# Nanobody substitutions against a TonB C-terminal domain protein

The target is a TonB C-terminal domain-containing protein from Alcaligenaceae.

Target sequence: MIKTIATTTLLVAFLGINVAHADTDKNHEQLNQTILECAHAKLHFAYRQDNLKAHYEVLVDDKLQASDAQITHPSGEKAFDQAVIKALKDCPKYPEALRNSRFNGVFKYTR

Starting nanobody, numbered sequentially: DVQLQASGGGSVQAGGSLRLSCVASQNIVDKAYLGWYRQVPGSQRERVALIHDRFESYAGSVEGRFTISRDNAKNSIYLQMNNLKPEDSAVYYCRASYRGSYWGQGTQVTVSS

Computed backbone of the complex, before any changes:
């Protein structure tokens, strides 16, 4: 009984203390930073010389994954466009604040 | 430990320009993930622009108007902001991620219509 109560309280306290004491703004900030840096870290592209610019849109589902990622204005180099889409889809978890939402942006490649 | 000092904020009329600067205390600008973020009171801090290696990225709302850049010799990153809109009013923060996560102090940008 005491161990069961302590275990339940301890598990909730560990998860609750970390989550509750980790400021909601700080948690969202860390996740946002991770996604931005994650996409850059997942972007693998080797091209000799070009100023490439791809516009994209991402739909984030209820599992915090990119349910869709598409190029809305192509760069002119299909390999770069495909690398951008792959990078956005390879990020394993988007921030909670983006659940069931869409966002857009631009990736540029400069030699 | 890296320290970042942001500057260049101010008040400007819509359509105007500002250039934000962020100086790093260590020579990491050529290696780090470097970015600008902004925050309006009551909202989450949102991405504006990031640069790493040969790649830049921008929020769609600032594309074509804002440009991130870096100068390794000056250990600095910049945000050139053109055609400013009232919606761009926020506190702007620079960030570096290199063996740690570091944030600059905010610099206020206020755009009046």
């Amino acid at each position: 009984m005491i161990k069961t109560i302590a275990t339940t309280t301890l598990l909730v306290a560990f998860l609750g203390i970390n989550v509750a004491h980790a400021d909601t703004d700080k948690n969202h900030e860390q996740l946002n930073q991770t996604i931005l840096e994650c996409a850059h870290a997942k972007l693998h592209f080797a091209y000799r010389q070009d100023n490439l610019k791809a516009h994209y849109e991402v739909l984030v589902d209820d599992k915090l994954q990119a349910s869709d990622a598409q190029i809305t204005h192509p760069s002119g180099e299909k390999a770069f466009d495909q690398a951008v889409i792959k990078a956005l889809k390879d990020c394993p978890k988007y921030p909670e604040a983006l659940r069931n939402s869409r966002f857009n942006g631009v990736f540029k490649y400069t030699r | 430990d890296v320290q970042l000092q942001a500057s260049g904020g101010g008040s400007v009329q819509a359509g105007g320009s500002l250039r934000l600067s962020c100086v790093a205390s260590q020579n990491i600008v050529d290696k780090a993930y470097l970015g600008w973020y902004r925050q309006v009171p009551g909202s989450q801090r949102e991405r504006v622009a990031l640069i790493h290696d040969r790649f830049e990225s921008y929020a769609g709302s600032v594309e074509g108007r804002f440009t991130i850049s870096r100068d390794n010799a000056k250990n600095s990153i910049y945000l050139q902001m053109n055609n400013l809109k009232p919606e761009d009013s926020a506190v702007y923060y620079c960030r570096a991620s290199y063996r740690g996560s570091y944030w600059g102090q905010g610099t206020q940008v206020t755009v009046s219509s």

All structures and binding changes here are computed by a model, not measured.

## Step 1

Problem: Binder L50, in CDR2, packs against target L36, E37 and H40. What does L to F at position 50 do?

Solution: The substitution is predicted to be harmless, and the parent (the best design so far) stays. F50 touches the same residues, so the ring apparently adds little.

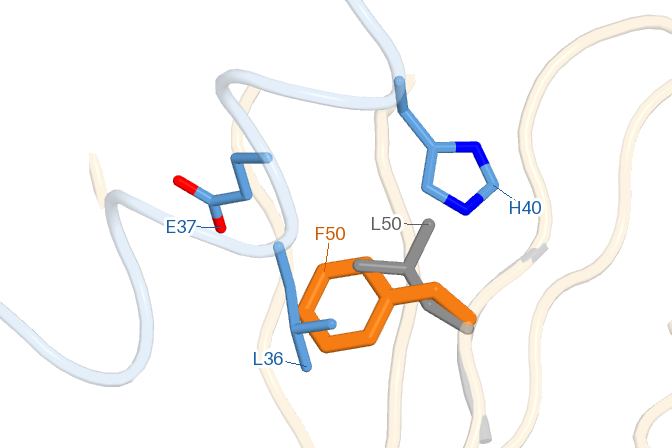
Position 50, L to F, with the old side chain gray, the new one orange, and target L36, E37 and H40 blue. Throughout, dashed lines are the polar contacts of just the one model drawn; the text counts only contacts that most of the models share.

## Step 2

Problem: Binder F55 contacts target L43, F45, F80 and Y109, while Y58 meets target V106 and K108. What follows from F to D at position 55 with Y to M at 58?

Solution: A large predicted loss follows, with no reliable pose. Burying a charge among hydrophobic residues is a plausible cause, though M58 may contribute.

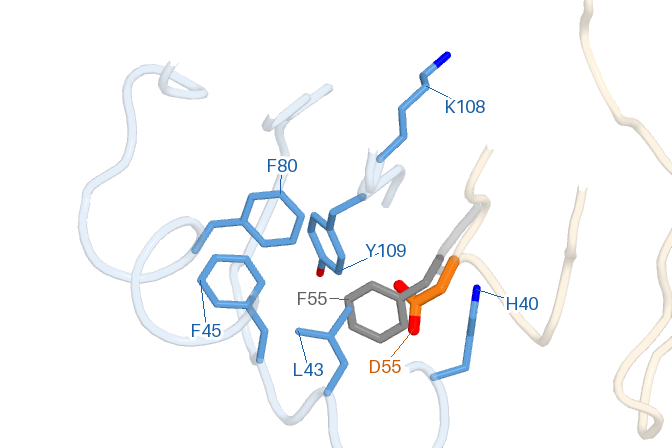
F to D at 55, overlaid on the parent's pose, near target L43, F45 and F80.

## Step 3

Problem: Binder L50 lies against the target's L36–H40 helix. In CDR3, R95 forms a salt bridge with target E37, which S97 grazes. How do L to K at position 50, R to K at 95 and S to M at 97 fare?

Solution: Predicted affinity decreases sharply, and the model cannot place the binder confidently. This step cannot separate the three effects.

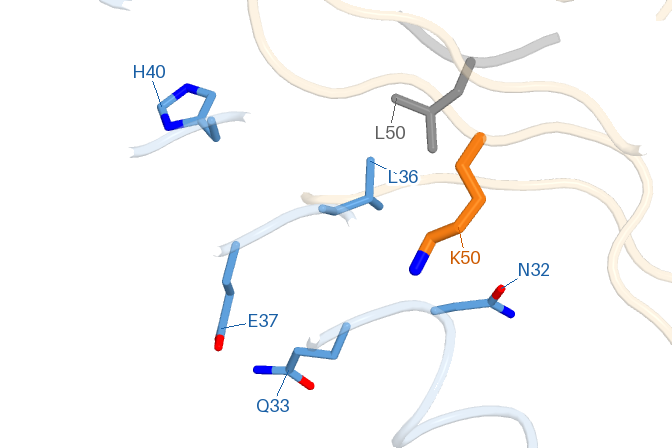
L to K at 50, with target L36, E37 and H40.

## Step 4

Problem: What about L to K at position 50 alone, beside target L36, E37 and H40?

Solution: This is a far poorer predicted binder, again without a dependable pose. Despite the nearby acid, a charge probably sits badly against target L36, which could be enough to explain step 3.

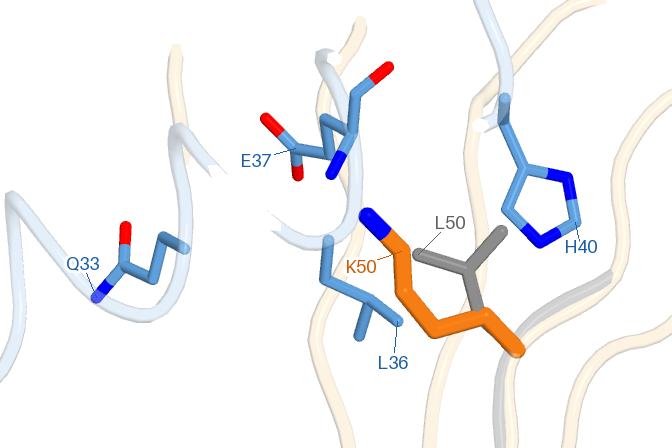
L to K at 50, overlaid on the parent's pose, near target L36 and E37.

## Step 5

Problem: Binder R54 contacts target Y109, T110 and R111, and R95 pairs with target E37. What does R to S at both positions 54 and 95 do?

Solution: The pair is predicted to be harmful. S54 keeps Y109 and a backbone hydrogen bond to T110 but loses R111, while S95 gives up the salt bridge. Either loss could matter.

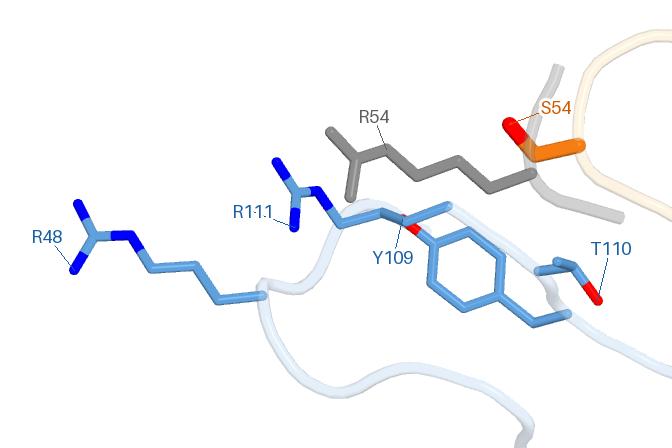
R to S at 54, with target Y109, T110 and R111.

## Step 6

Problem: Binder S57 hydrogen-bonds to target H40 and rests against F107. How does S to K at position 57 fare?

Solution: It is predicted to diminish binding greatly, leaving the pose uncertain. Lysine is probably too long for the space between the target's helix and strand.

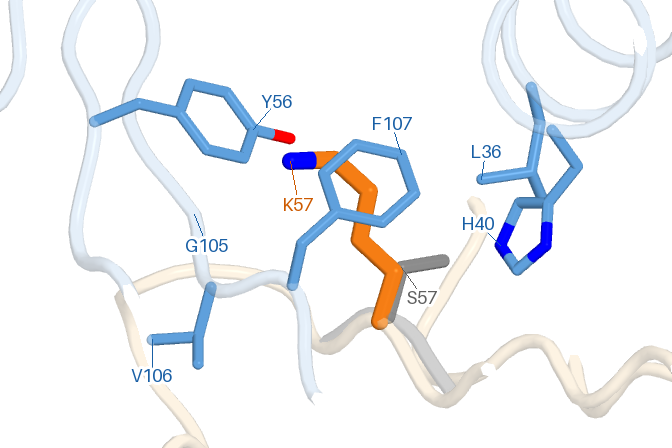
S to K at 57, overlaid on the parent's pose, near target H40 and F107.

## Step 7

Problem: Binder Y33, in CDR1, covers target E37 and H40, and F55 fills the target's hydrophobic patch around F80. What comes of Y to N at position 33 with F to W at 55?

Solution: Predicted affinity decreases. W55 keeps its neighbors and adds H40, whereas N33 only brushes H40. Lost packing at 33 is the likelier cause, though neither substitution is isolated.

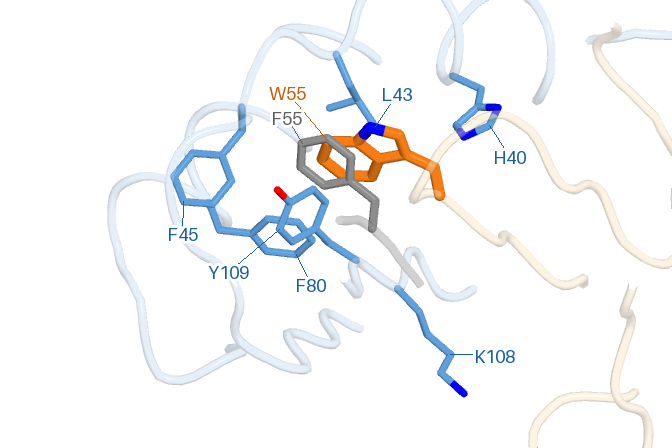
F to W at 55, with target H40, L43, F45 and F80.

## Step 8

Problem: Binder Y58 bonds to target V106 through the backbone and packs against K108, while A59 skims target N104 and G105. What do Y to W at position 58 and A to V at 59 do?

Solution: They bring a predicted gain, and this design becomes the parent. W58 keeps the backbone bond and packs against K53, V106 and K108, while V59 remains peripheral. The broader ring probably helps, though the two change together.

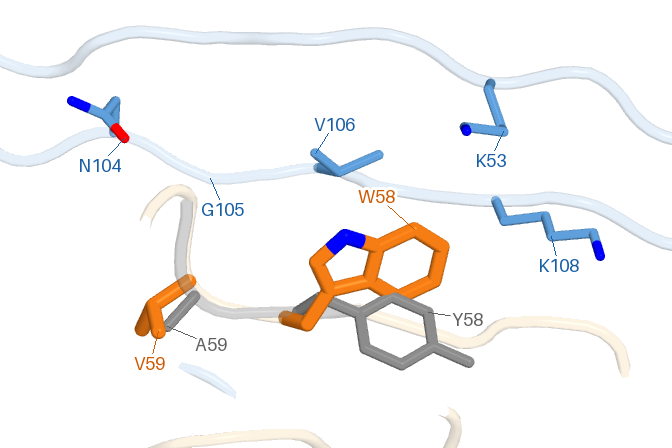
Y to W at 58 and A to V at 59, with target K53, G105, V106 and K108.

## Step 9

Problem: Binder L50 meets the target's helix, R54 its C-terminus, and V59 the edge of N104 and G105. How do L to Y at position 50, R to A at 54 and V to L at 59 fare?

Solution: The result is a large predicted loss. With three changes and no trustworthy pose, the cause stays open.

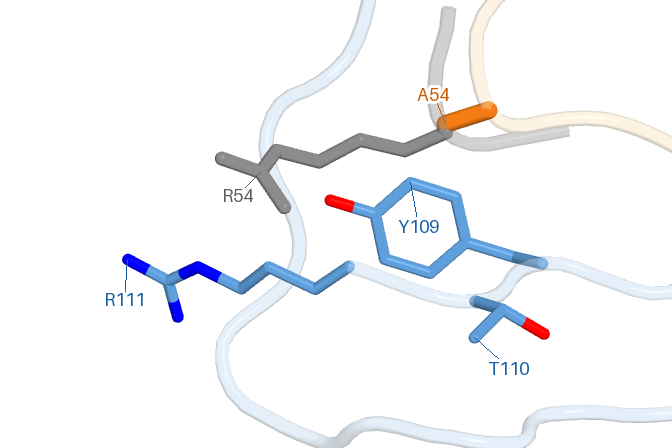
R to A at 54, with target Y109, T110 and R111.

## Step 10

Problem: Binder R54 and F55 flank target Y109, and V59 grazes target G105. What follows from R to Y at position 54, F to D at 55 and V to I at 59?

Solution: Predicted affinity decreases steeply, and no convincing pose emerges. D55, shared with step 2, is the main suspect.

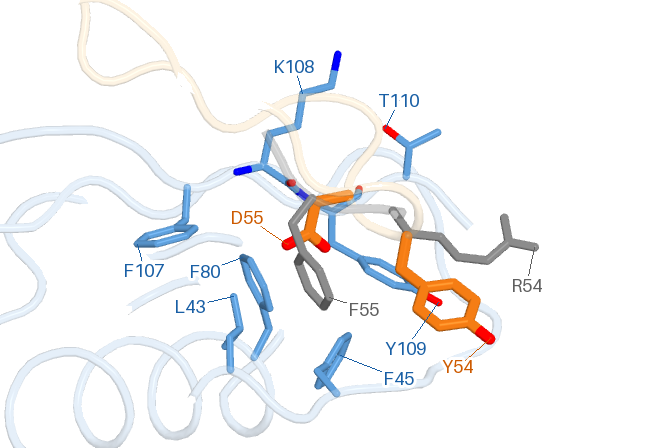
R to Y at 54 and F to D at 55, overlaid on the parent's pose, near target F80 and Y109.

## Step 11

Problem: Binder Y33 contacts target E37, H40 and A41, E56 pairs with target K108 through the backbone, and S57 bonds to target H40. What about Y to F at position 33, E to W at 56 and S to W at 57?

Solution: The combination is predicted to be very harmful. The pose shifts: W56 keeps its backbone bond, but W57 reaches target I35, L36 and F103, F33 slides along the helix, and binder L50 loses E37 and H40. Bulk at 57 may force this rearrangement.

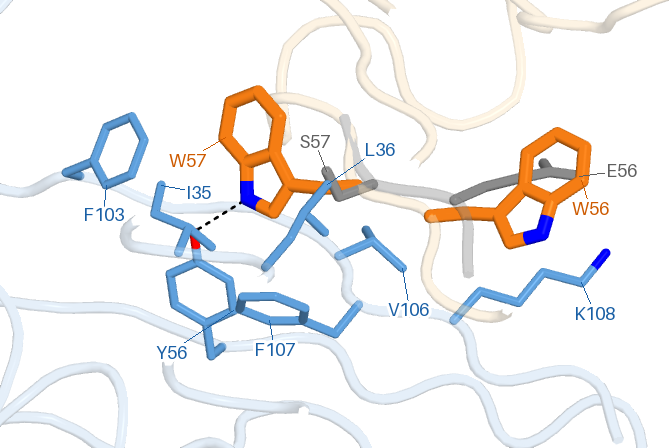
E to W at 56 and S to W at 57, with the old binder overlaid on the new pose, near target L36, F107 and K108.

## Step 12

Problem: Binder F55 nestles among target L43, F45, F80 and Y109. What does F to S at position 55 do?

Solution: It gives a large predicted loss and an unreliable pose. Small, polar serine presumably leaves the patch unfilled.

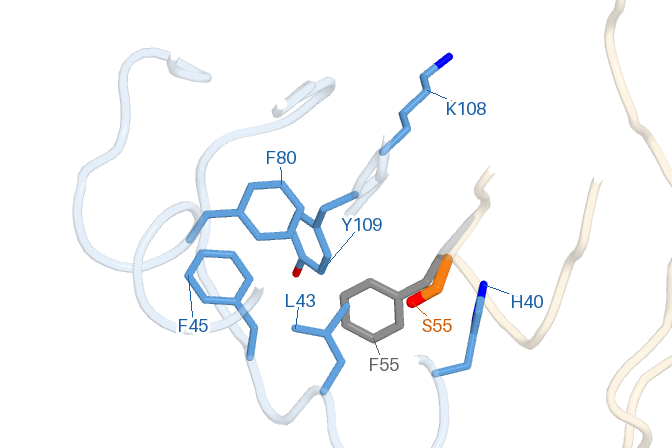
F to S at 55, overlaid on the parent's pose, near target L43, F45 and F80.

## Step 13

Problem: How does F to M at position 55 fare in that same patch?

Solution: Predicted affinity is about unchanged, so the parent stays. M55 loses target F45 but adds H40, F107 and K108. Hydrophobic bulk seems to matter more than a ring.

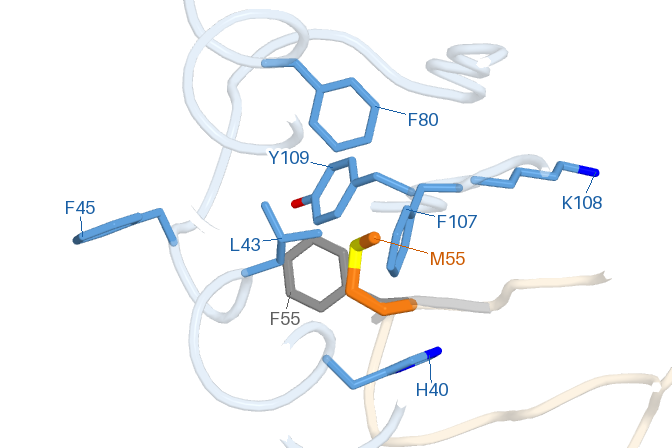
F to M at 55, with target L43, F80, F107 and Y109.

## Step 14

Problem: Binder S57 meets target H40 and F107, and W58 covers target K53, V106 and K108. What comes of S to L at position 57 with W to F at 58?

Solution: This is a much poorer predicted binder, whose placement is uncertain. Crowding at 57 would fit steps 6 and 11, although the smaller ring at 58 may also cost something.

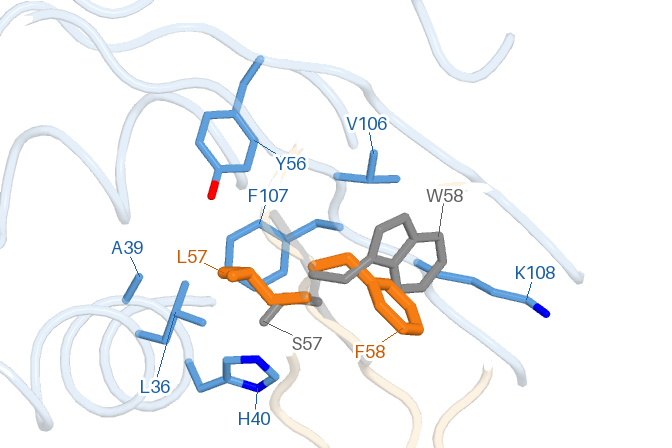
S to L at 57 and W to F at 58, overlaid on the parent's pose, near target H40, F107 and K108.

## Step 15

Problem: Binder L50 still touches target L36, E37 and H40. What does L to A at position 50 do?

Solution: It is predicted to boost binding and is carried forward. A50 touches only L36, but binder Y33 now reaches L36 too, H52 meets target H40, and F55 trades target F45 for Y47. The smaller side chain may let its neighbors settle against the helix.

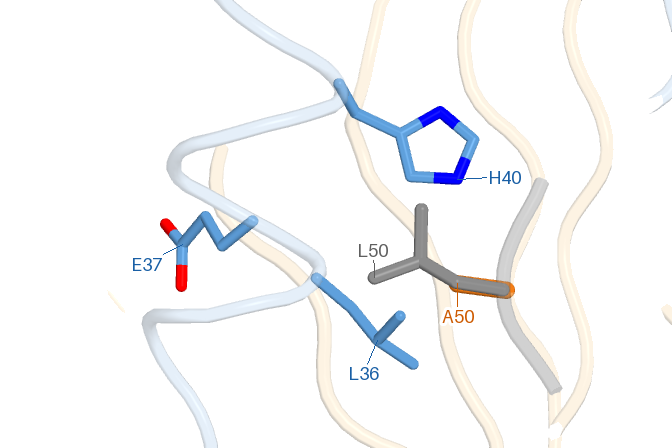
L to A at 50, with target L36, E37 and H40.

## Step 16

Problem: Binder D30 has no lasting target contact, F55 meets target L43, Y47, F80 and Y109, and V59 skims target N104 and G105. How do D to S at position 30, F to Y at 55 and V to A at 59 fare?

Solution: Predicted affinity increases, making this the new parent. Y55 keeps most of the packing and hydrogen-bonds to the backbone of target F45, while binder R47 gains a bond to the backbone of target N104. S30 and A59 add no contacts, so the hydroxyl at 55 is a plausible but unproven cause.

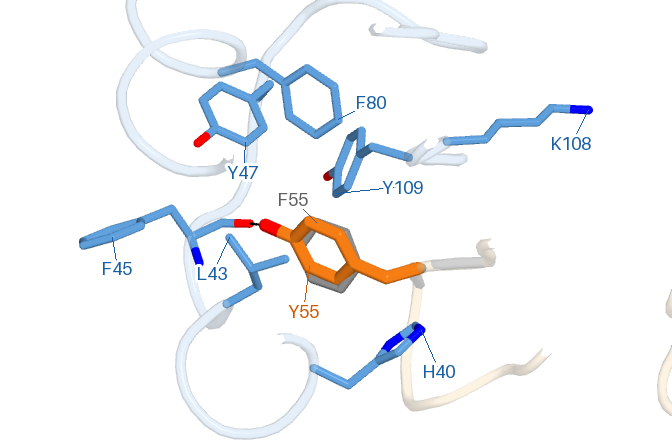
F to Y at 55, with target L43, F45, F80 and Y109.

## Step 17

Problem: Binder Y33 now lies across target L36, E37 and H40. What follows from Y to R at position 33?

Solution: A large predicted loss follows. R33 touches only target A41, suggesting that arginine cannot replace the ring's broad packing.

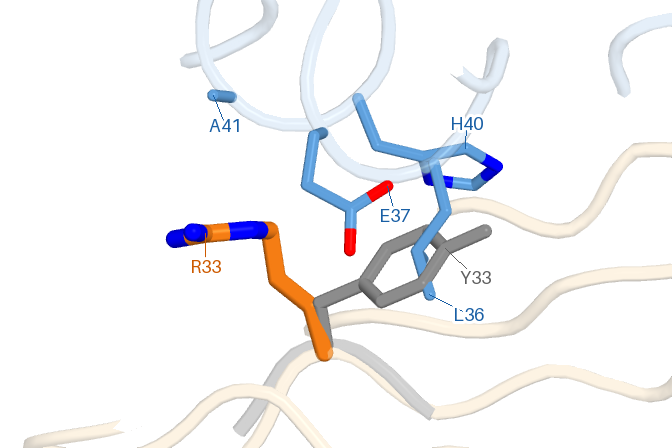
Y to R at 33, with target L36, E37, H40 and A41.

## Step 18

Problem: Binder Y33 covers the target's helix, and R95 touches target T34 and pairs with E37. What about Y to R at position 33 with R to Q at 95?

Solution: Together they are predicted to diminish binding greatly. R33 takes over the salt bridge and Q95 loses steady contact. Relocating the charge apparently does not make up for the missing ring.

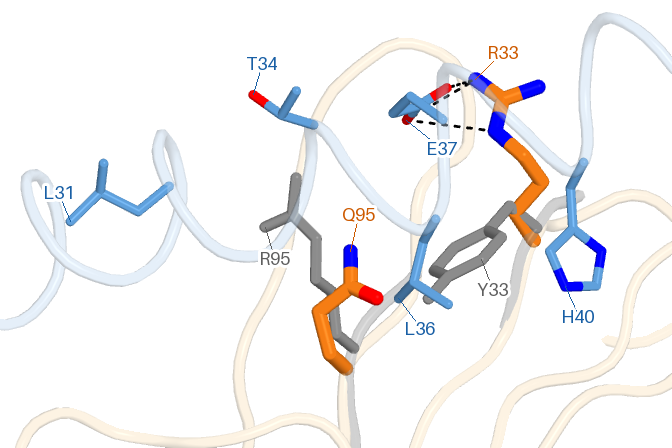
Y to R at 33 and R to Q at 95, with target T34, E37 and H40.

## Step 19

Problem: Binder A59 grazes target N104 and G105, and S97 hydrogen-bonds to target E37. What do A to G at position 59 and S to E at 97 do?

Solution: Predicted affinity decreases sharply, and the pose becomes doubtful. E97 may repel target E37, though glycine could also loosen the binder's backbone.

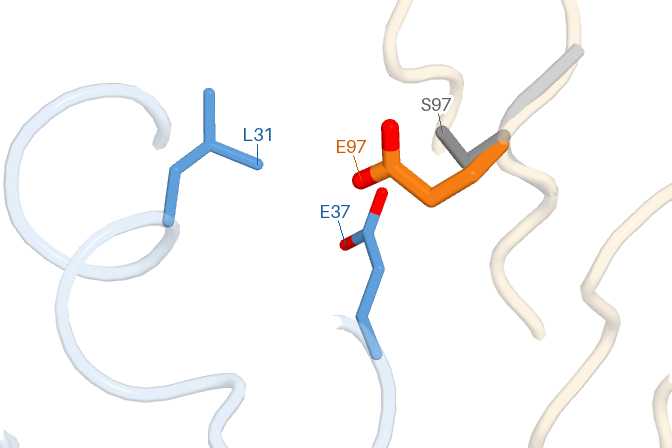
S to E at 97, overlaid on the parent's pose, near target L31 and E37.

## What the predictions favor

The best design comes from step 16 and is a far better predicted binder than the start, with a confidently modelled interface. It carries S30, A50, Y55 and W58, with position 59 back at alanine.

Final sequence: DVQLQASGGGSVQAGGSLRLSCVASQNIVSKAYLGWYRQVPGSQRERVAAIHDRYESWAGSVEGRFTISRDNAKNSIYLQMNNLKPEDSAVYYCRASYRGSYWGQGTQVTVSS

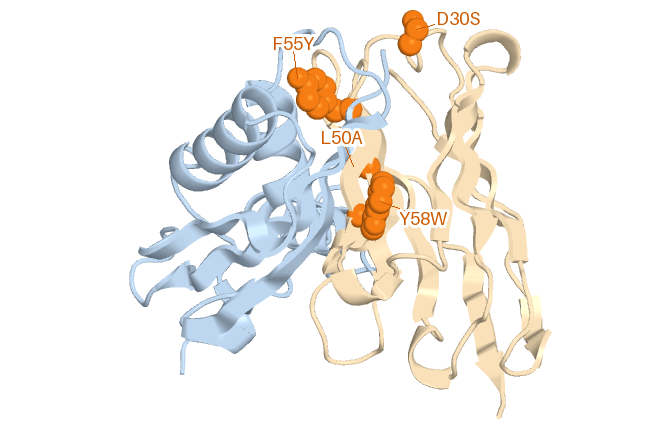
The final complex, with the target pale blue, the binder pale orange, and side chains that differ from the start as orange spheres.

In the model, the binder's CDR2 pairs through its backbone with the target strand around V106 and K108. Along it, the predictions favor a sizable hydrophobic side chain at 55 for target L43, F80 and Y109, with tyrosine also offering a hydrogen bond. They favor small serine at 57 beside target H40, and broad tryptophan at 58.

Against the target's helix, they favor tyrosine at binder position 33 and alanine at 50. R95 and S97 complement target E37, and R54 holds the target's C-terminus, though none of these three is changed alone.

The predictions argue against arginine at 33, lysine at 50, small polar or acidic residues at 55, bulk at 57, and probably an acid at 97.